A nanobody against a DUF6892 domain-containing protein

The target is a DUF6892 domain-containing protein from Gammaproteobacteria, and the sequence used may be a single domain of it. The site considered here spans helices and adjoining loops, with a mixture of charged and nonpolar side chains.

Target sequence: MDNNLKLLALGSLYDDDSEIKKQIDAIDEQNLDELVFGENPKYEWFDCIPEIEKQLLAINITDKQFEKITLLSGECCKTHHLIMPNWDGEGDEFAIKSFSGVEIMVNLKELEFLDFTSAKDIERLFELGIEEIDEYCGLSDDHKRVFIDMGVKVS

Starting binder, a nanobody of 121 residues: QVQLVESGGGVVQPGRSLRLSCAASGFTGGVAFMGWYRQAPGKQRELVARIGVRTGNTNYADSVKGRFTISRDNSKNTMYLQMNSLKPEDTAVYYCAAAEVYAVGDPEFHWGQGTQVTVSS

In silico complex, binder last:
């Protein structure tokens, strides 16, 4: 599974799964944002904190947890703000590079506030039960047309 | 060349059932999904049901949920639509469709010729 896709999946589960929330909160409680904001910062103001990203990506997501995911959203994503405390929604640090493995989210219906501009395999989404996609996620005109013809709301 | 051939349409009374079939052939790429669409006179074509070929994931229009069932037979490359409890508002031309995808190049959307379904008393 693409790392940024996994971070979004964890962000969705943060609101909907108590075991995932507990593990993410345990990482948050380490106060690693001090590596940016502390007296002896290791990272610059808009840097990612790799130590947080590594721990988040080490979290195991079970098949039953994947089944809970109906929405992937980059808006106010907990994992994004933990990795980059000053994340402002700009830049490509969290852009999805691949949709490989997305089919494990068998109940995924909506995609919003995401960046697909670098993904080469958007067609993997055609096999899913997607109902709605934000039109500004980086879809080509041809891909957008297929989604519309599929009956997906592109808005 | 891709061919999608619908069958099973006809005239039926309200409350009866029909089963549509779509025989598909001629793909050179992978097929991402297949679906059933319908168009009533003076209306836009609308999705009725679709099925992901590899995943089996299904989507239905709200107007047909619980009454219609899409299915696929991988061994025969055939898709079906079981239409139960038919209503006059289901009257339309029903089209089979498929999305063909390639390792390189843009996806293609293919349409069948359509089969008429008429529900009247």
């Amino acid at each position: 599974m693409d790392n940024n896709l996994k971070l979004l999946a964890l962000g969705s589960l943060y609101d909907d799964d108590s075991e995932i929330k507990k593990q993410i909160d345990a990482i948050d409680e380490q106060n690693l944002d001090e590596l940016v904001f502390g007296e002896n910062p290791k990272y610059e103001w808009f840097d990612c904190i790799p130590e947080i990203e590594k721990q988040l990506l080490a979290i195991n997501i079970t098949d039953k947890q994947f089944e809970k995911i109906t929405l992937l959203s980059g808006e106010c994503c907990k994992t994004h703000h933990l990795i980059m405390p000053n994340w402002d929604g700009e830049g490509d640090e969290f852009a999805i590079k691949s949709f490989s493995g997305v089919e494990i989210m068998v109940n995924l219906k909506e995609l919003e506030f995401l960046d697909f501009t670098s993904a080469k395999d958007i067609e993997r989404l055609f096999e899913l039960g997607i109902e709605e996609i934000d039109e500004y996620c980086g879809l080509s005109d041809d891909h957008k047309r297929v989604f519309i013809d599929m009956g997906v709301k592109v808005s | 060349q891709v061919q999608l051939v619908e069958s099973g349409g006809g005239v039926v009374q309200p409350g009866r059932s029909l089963r549509l079939s779509c025989a598909a052939s001629g793909f050179t790429g992978g097929v991402a999904f297949m679906g059933w669409y319908r168009q009533a006179p003076g209306k836009q074509r609308e999705l009725v049901a679709r099925i992901g070929v590899r995943t089996g994931n299904t989507n239905y229009a709200d107007s047909v949920k619980g009454r219609f069932t899409i299915s696929r037979d991988n061994s025969k490359n055939t898709m079906y639509l079981q239409m139960n409890s038919l209503k006059p508002e289901d009257t339309a031309v029903y089209y089979c469709a498929a999305a063909e995808v390639y390792a390189v190049g843009d996806p293609e959307f293919h349409w069948g010729q359509g089969t008429q379904v008429t529900v009247s008393s």

All structures and binding effects come from computer prediction, and none has been measured. Residues are numbered sequentially along each chain, without an antibody numbering scheme. Each step mutates the baseline, the best binder so far, and is judged against it. The first baseline is the starting nanobody, which has no reliably modelled position on the target.

1. As far as binding the target goes, Gly105Arg in CDR3 is predicted to be detrimental. A flexible residue gives way to a long cationic one, but neither version can be placed with confidence, so no contact explains the loss. Gly105 stays.

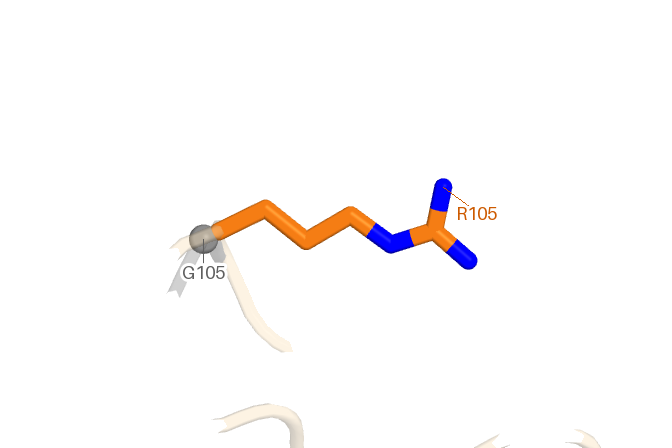
Gly105Arg, with the old residue in gray and the new in orange; target residues, blue in these close-ups, are here too distant to be drawn. Dashes in these pictures mark polar contacts in a single prediction; the text goes by what most predictions agree on, which may be fewer bonds.

2. Relative to the baseline, Gly52Asp in CDR2 weakens the predicted association. The mutation adds a negative charge and restricts the backbone. With the complex uncertain before and after, neither effect can be singled out, and the mutation is dropped.

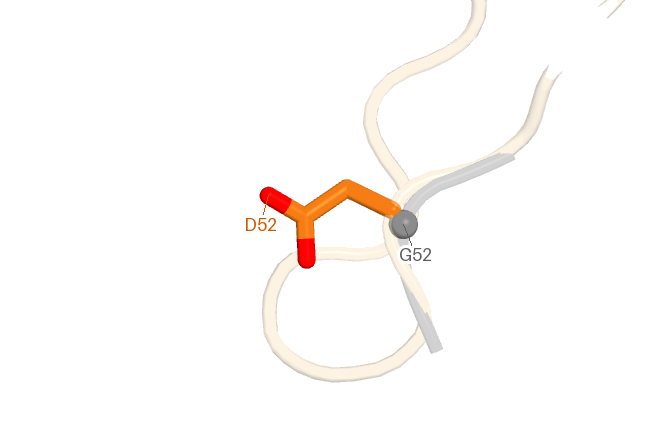
Gly52Asp, with the old binder laid onto the new pose and no target residue near enough to draw.

3. The variant Gly52Asn + Asn59Gln, both in CDR2, shows a loss of predicted affinity. Position 52 receives a neutral amide, and the amide side chain at 59 grows by one carbon. There is still no dependable binding mode to interpret, and the starting nanobody remains the baseline.

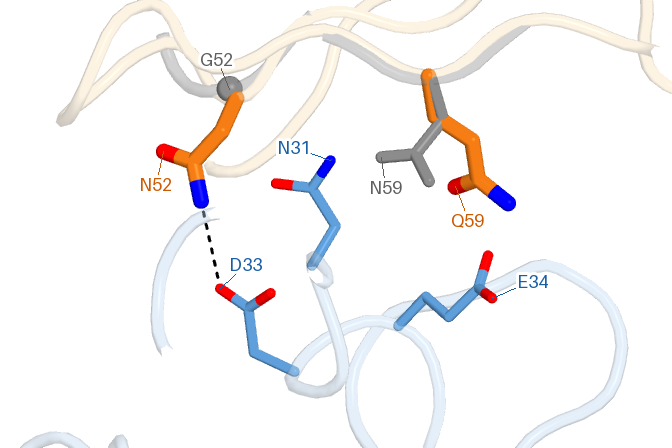
Gly52Asn + Asn59Gln near target Asn31, Asp33 and Glu34, with the old binder laid onto the new pose.

4. Following Pro107Phe in CDR3, the binder is expected to bind the target far more tightly. The complex is now well defined, and the new ring rests against target Ile122, Glu123, Phe126 and Val146. Phenylalanine probably covers this largely nonpolar helical patch as proline cannot, although release of proline's backbone constraint may also help. The mutation is carried forward.

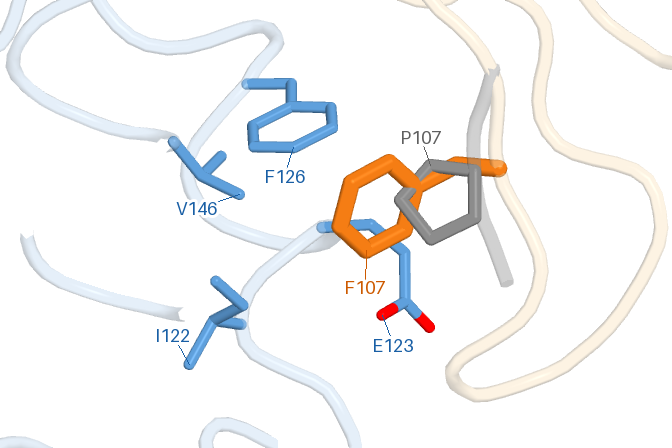
Pro107Phe with target Ile122, Glu123, Phe126 and Val146, the old binder laid onto the new pose.

5. For predicted binding, Arg54His + Asn57Val in CDR2 is beneficial. Arg54 lay against target Glu103 and formed a salt bridge with Glu127; His54 instead rests on Glu127 and hydrogen-bonds to it through both side chain and backbone. The backbones of binder Val53 and Thr55 also gain hydrogen bonds to that glutamate. Position 57 trades a hydrogen bond to the backbone of target Val106 for nonpolar contact with Val106 and Leu128. Either the polar network or the new packing could account for the gain, and both mutations enter the baseline.

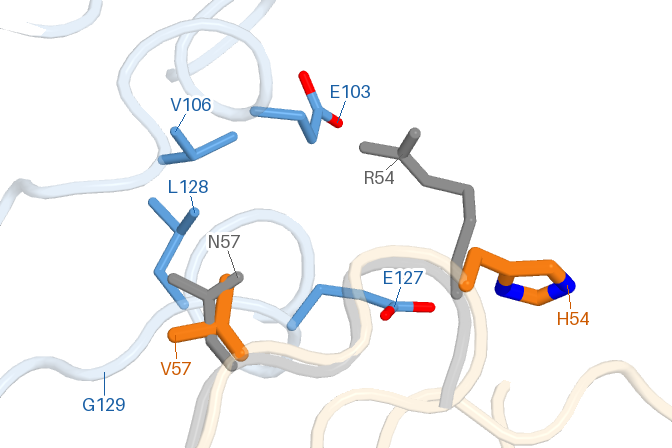
Arg54His + Asn57Val with target Glu103, Val106, Glu127, Leu128 and Gly129.

6. Compared with the baseline, Phe109Leu in CDR3 leaves the modelled association about the same. Phenylalanine reached target Phe126, Asp149 and Met150, whereas leucine meets only Asp149. Binder Tyr37, in the framework, moves its packing and hydrogen bond from target Met150 to Asp149. Binder Phe33 picks up target Val146, and binder Asn59 loses its bond to the backbone of target Gly129. The interface appears to accommodate the smaller side chain without net benefit, so Phe109 stays.

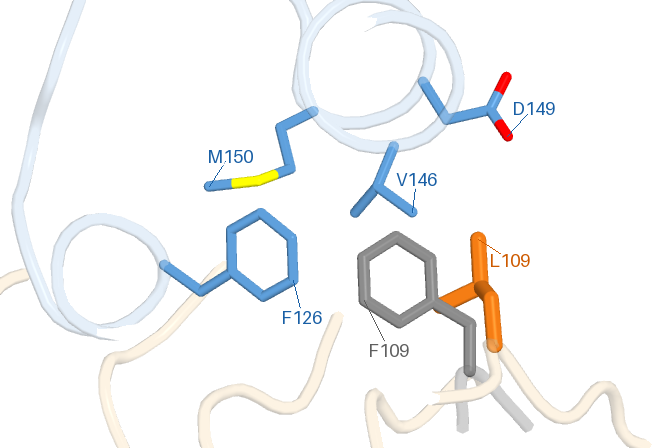
Phe109Leu with target Phe126, Val146, Asp149 and Met150.

7. The variant Ala32Lys + Val57Tyr, in CDR1 and CDR2, loses predicted affinity. Lys32 keeps alanine's contact with target Phe126 and adds Glu127, while Tyr57 meets the same target Val106 and Leu128 as valine did. Other contacts appear, including binder Val101 against target Phe126, but the main-chain hydrogen bond between binder Gly105 and target Lys120 disappears. The extra bulk may unseat CDR3, though neither mutation can be blamed alone. Both are discarded.

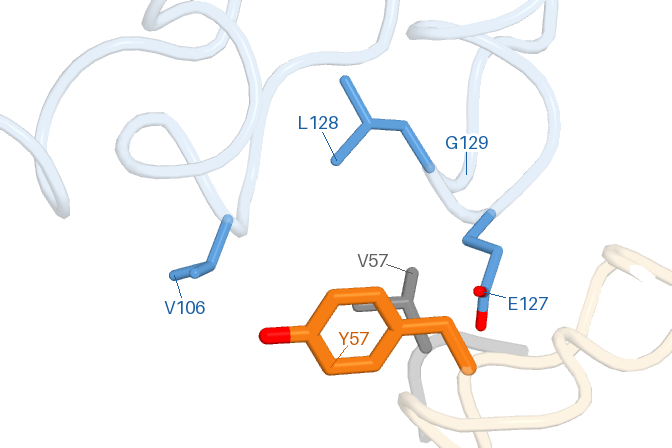
Val57Tyr with target Val106, Glu127, Leu128 and Gly129.

8. After Ala103Glu in CDR3, the binder is predicted to bind about as tightly as the baseline. Both side chains merely graze target Glu123. A carboxylate near another might be repelled, but this one presumably has room to face solvent. Ala103 is retained.

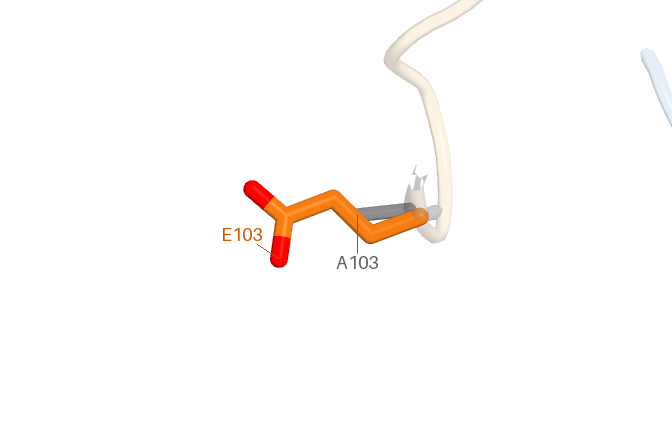
Ala103Glu, with no target residue close enough to be drawn.

9. In terms of computed binding, Arg50Phe + Phe107Leu, in CDR2 and CDR3, is strongly detrimental. Arg50 donated hydrogen bonds to the backbone of target Leu128 and Ile130 and lay against Met150, while Phe107 covered the helical patch. The variant can no longer be placed reliably. A phenyl ring cannot replace arginine's hydrogen bonds, and leucine offers less surface than phenylalanine, so either mutation could be responsible. Neither is kept.

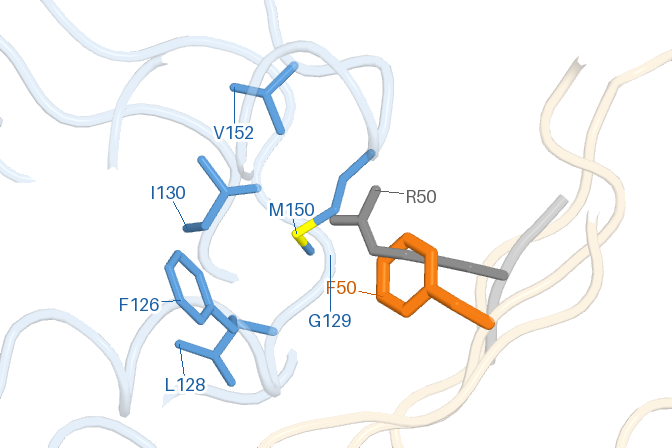
Arg50Phe with target Phe126, Leu128, Gly129, Ile130, Met150 and Val152.

10. Relative to the baseline, Gly52Ala + Ala99Val, in CDR2 and CDR3, greatly weakens the predicted association. Gly52 scarcely reached target Glu127; Ala52 presses against it, and the backbone bond from binder Val53 to that glutamate is lost. Val99, like alanine, contacts target Phe126. Binder Tyr37 shifts toward target Asp149, but it did so without net cost in step 6. Crowding at target Glu127, Phe126 or both is a more plausible cause, and the smaller residues stay.

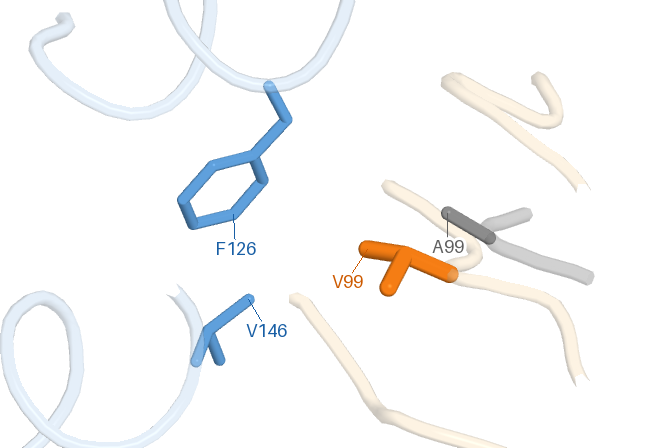
Ala99Val with target Phe126 and Val146.

11. The variant Val53His + Val104Gly, in CDR2 and CDR3, shows a large loss of predicted affinity. His53 preserves the backbone bond to target Glu127, but Gly104 gives up valine's contact with target Asp121 and finds no stable replacement. Binder Ala99 also leaves target Phe126, and binder Tyr37 again moves to target Asp149. Glycine may loosen CDR3, although a penalty from histidine cannot be excluded. The baseline is unchanged.

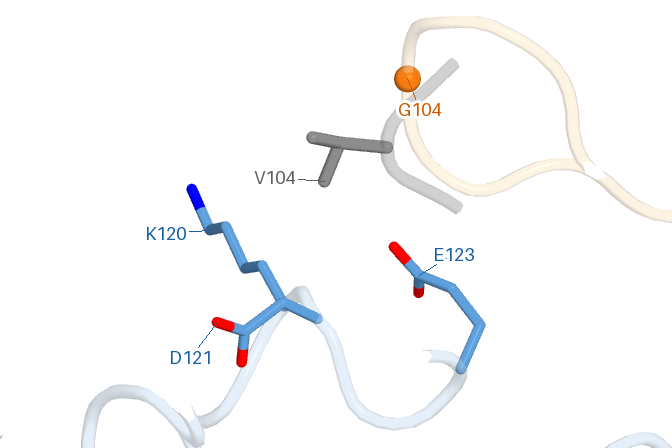
Val104Gly with target Lys120, Asp121 and Glu123.

12. Following Phe109Met, the binder is expected to hold the target about as tightly as the baseline does. Methionine contacts target Val146 in place of Phe126, Asp149 and Met150, and binder Phe33, Tyr37 and Asn59 adjust as they did in step 6. This reinforces the inference that position 109 does not need an aromatic ring. The mutation is not adopted.

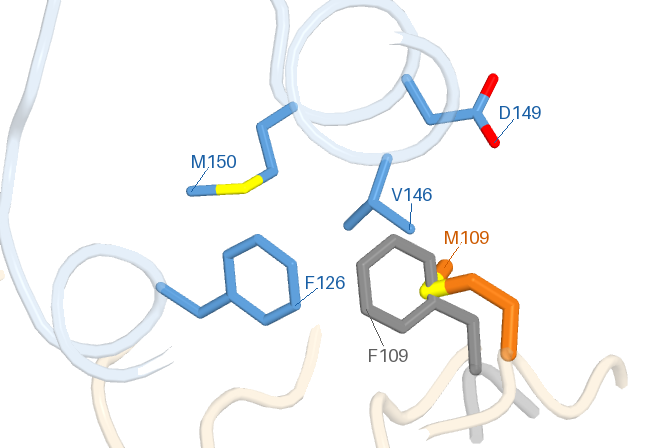
Phe109Met with target Phe126, Val146, Asp149 and Met150.

13. As far as predicted binding goes, Phe33Asp + Phe109Leu, in CDR1 and CDR3, is beneficial. Asp33 keeps the ring's contacts with target Phe126 and Met150, while Leu109 retains target Asp149 and Met150 but loses Phe126. Binder Ala32 now reaches target Glu127, binder Phe107 reaches target His143, and binder Asn59 hydrogen-bonds to target Glu131. Because Phe109Leu alone was neutral, the gain points to Asp33, at least alongside Leu109. Aspartate is an unlikely partner for nonpolar residues, so its smaller size may be what helps, letting the surfaces settle closer. The pair is carried forward.

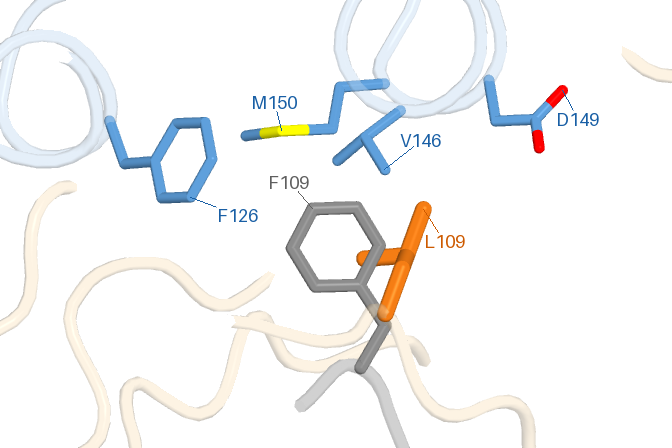
Phe109Leu with target Phe126, Val146, Asp149 and Met150.

14. Against this baseline, Phe107Tyr + Leu109Trp in CDR3 sharply weakens the modelled association. Phe107 sat among target Ile122, Glu123, Phe126, His143 and Val146, with Leu109 against target Asp149 and Met150; the variant has no trustworthy placement. Burying a hydroxyl at 107 could be costly, and an indole at 109 could be too large, but the two effects cannot be separated. Both mutations are rejected.

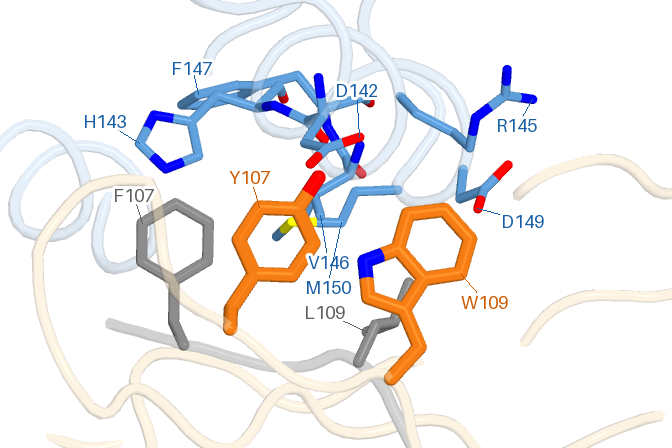
Phe107Tyr + Leu109Trp laid onto the earlier design's pose, with target residues including His143, Val146, Asp149 and Met150.

15. The variant Thr28Leu + Val104Pro, in CDR1 and CDR3, is roughly at parity in predicted affinity. Position 28 makes no lasting contact with either side chain. Val104 lay against target Lys120 and Asp121, whereas proline only brushes Lys120 and Glu123, and the backbone of binder Gly105 gains a hydrogen bond to target His143. That bond, or proline's rigidity, may offset the lost packing in a way that glycine could not. The baseline stands.

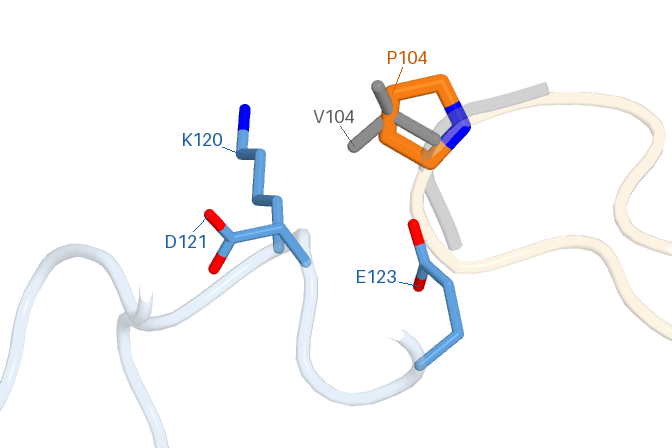
Val104Pro with target Lys120, Asp121 and Glu123.

The best design overall is that of step 13, which carries Phe33Asp + Arg54His + Asn57Val + Pro107Phe + Phe109Leu. It is predicted to bind far better than the starting nanobody, through a confidently modelled interface.

Final sequence: QVQLVESGGGVVQPGRSLRLSCAASGFTGGVADMGWYRQAPGKQRELVARIGVHTGVTNYADSVKGRFTISRDNSKNTMYLQMNSLKPEDTAVYYCAAAEVYAVGDFELHWGQGTQVTVSS

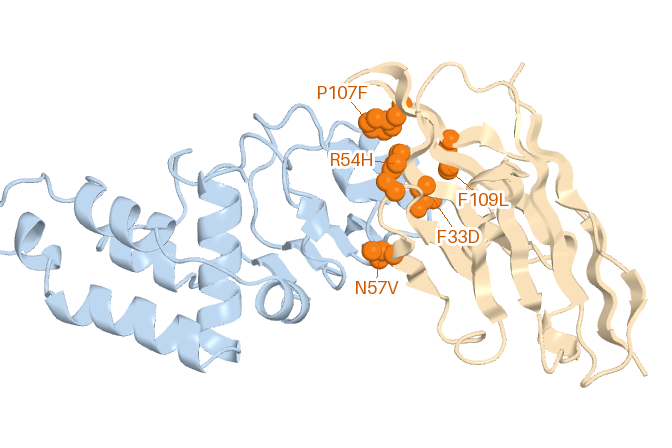
The whole final complex, with the target in pale blue, the binder in pale orange and the side chains that differ from the start as orange spheres.

The predictions favor, above all, a phenylalanine at binder position 107, set against the helical patch around target Ile122, Phe126 and Val146. Target Phe126 is also met by compact binder residues: Ala32, Asp33 and Ala99. Nearby, binder position 109 accepts phenylalanine, leucine or methionine, and binder Tyr37 hydrogen-bonds to the backbone of target Met150.

The favored polar center is target Glu127, held by the backbone of binder residues 53 to 55 and by His54, with Gly52 apparently leaving it room. Beside it, the best design places a modest nonpolar side chain, Val57, on target Val106 and Leu128, and offers hydrogen bonds from binder Arg50 and Asn59 to the target backbone from Leu128 to Ile130. At the other edge, binder Val104 and Gly105 meet the target loop around Lys120. Proline is tolerated at binder position 104, as are the changes tried at the peripheral positions 28 and 103.

The warnings come mostly from paired mutations and apply to the pairs. The predictions disfavor enlarging binder positions 52 and 99, or 32 and 57, combining His53 with Gly104, and replacing Phe107 while also removing Arg50 or placing tryptophan at 109. They favor a well-fitted aromatic ring, hydrogen bonds to target Glu127 and the adjoining loop, and side chains between them small enough to let both regions engage.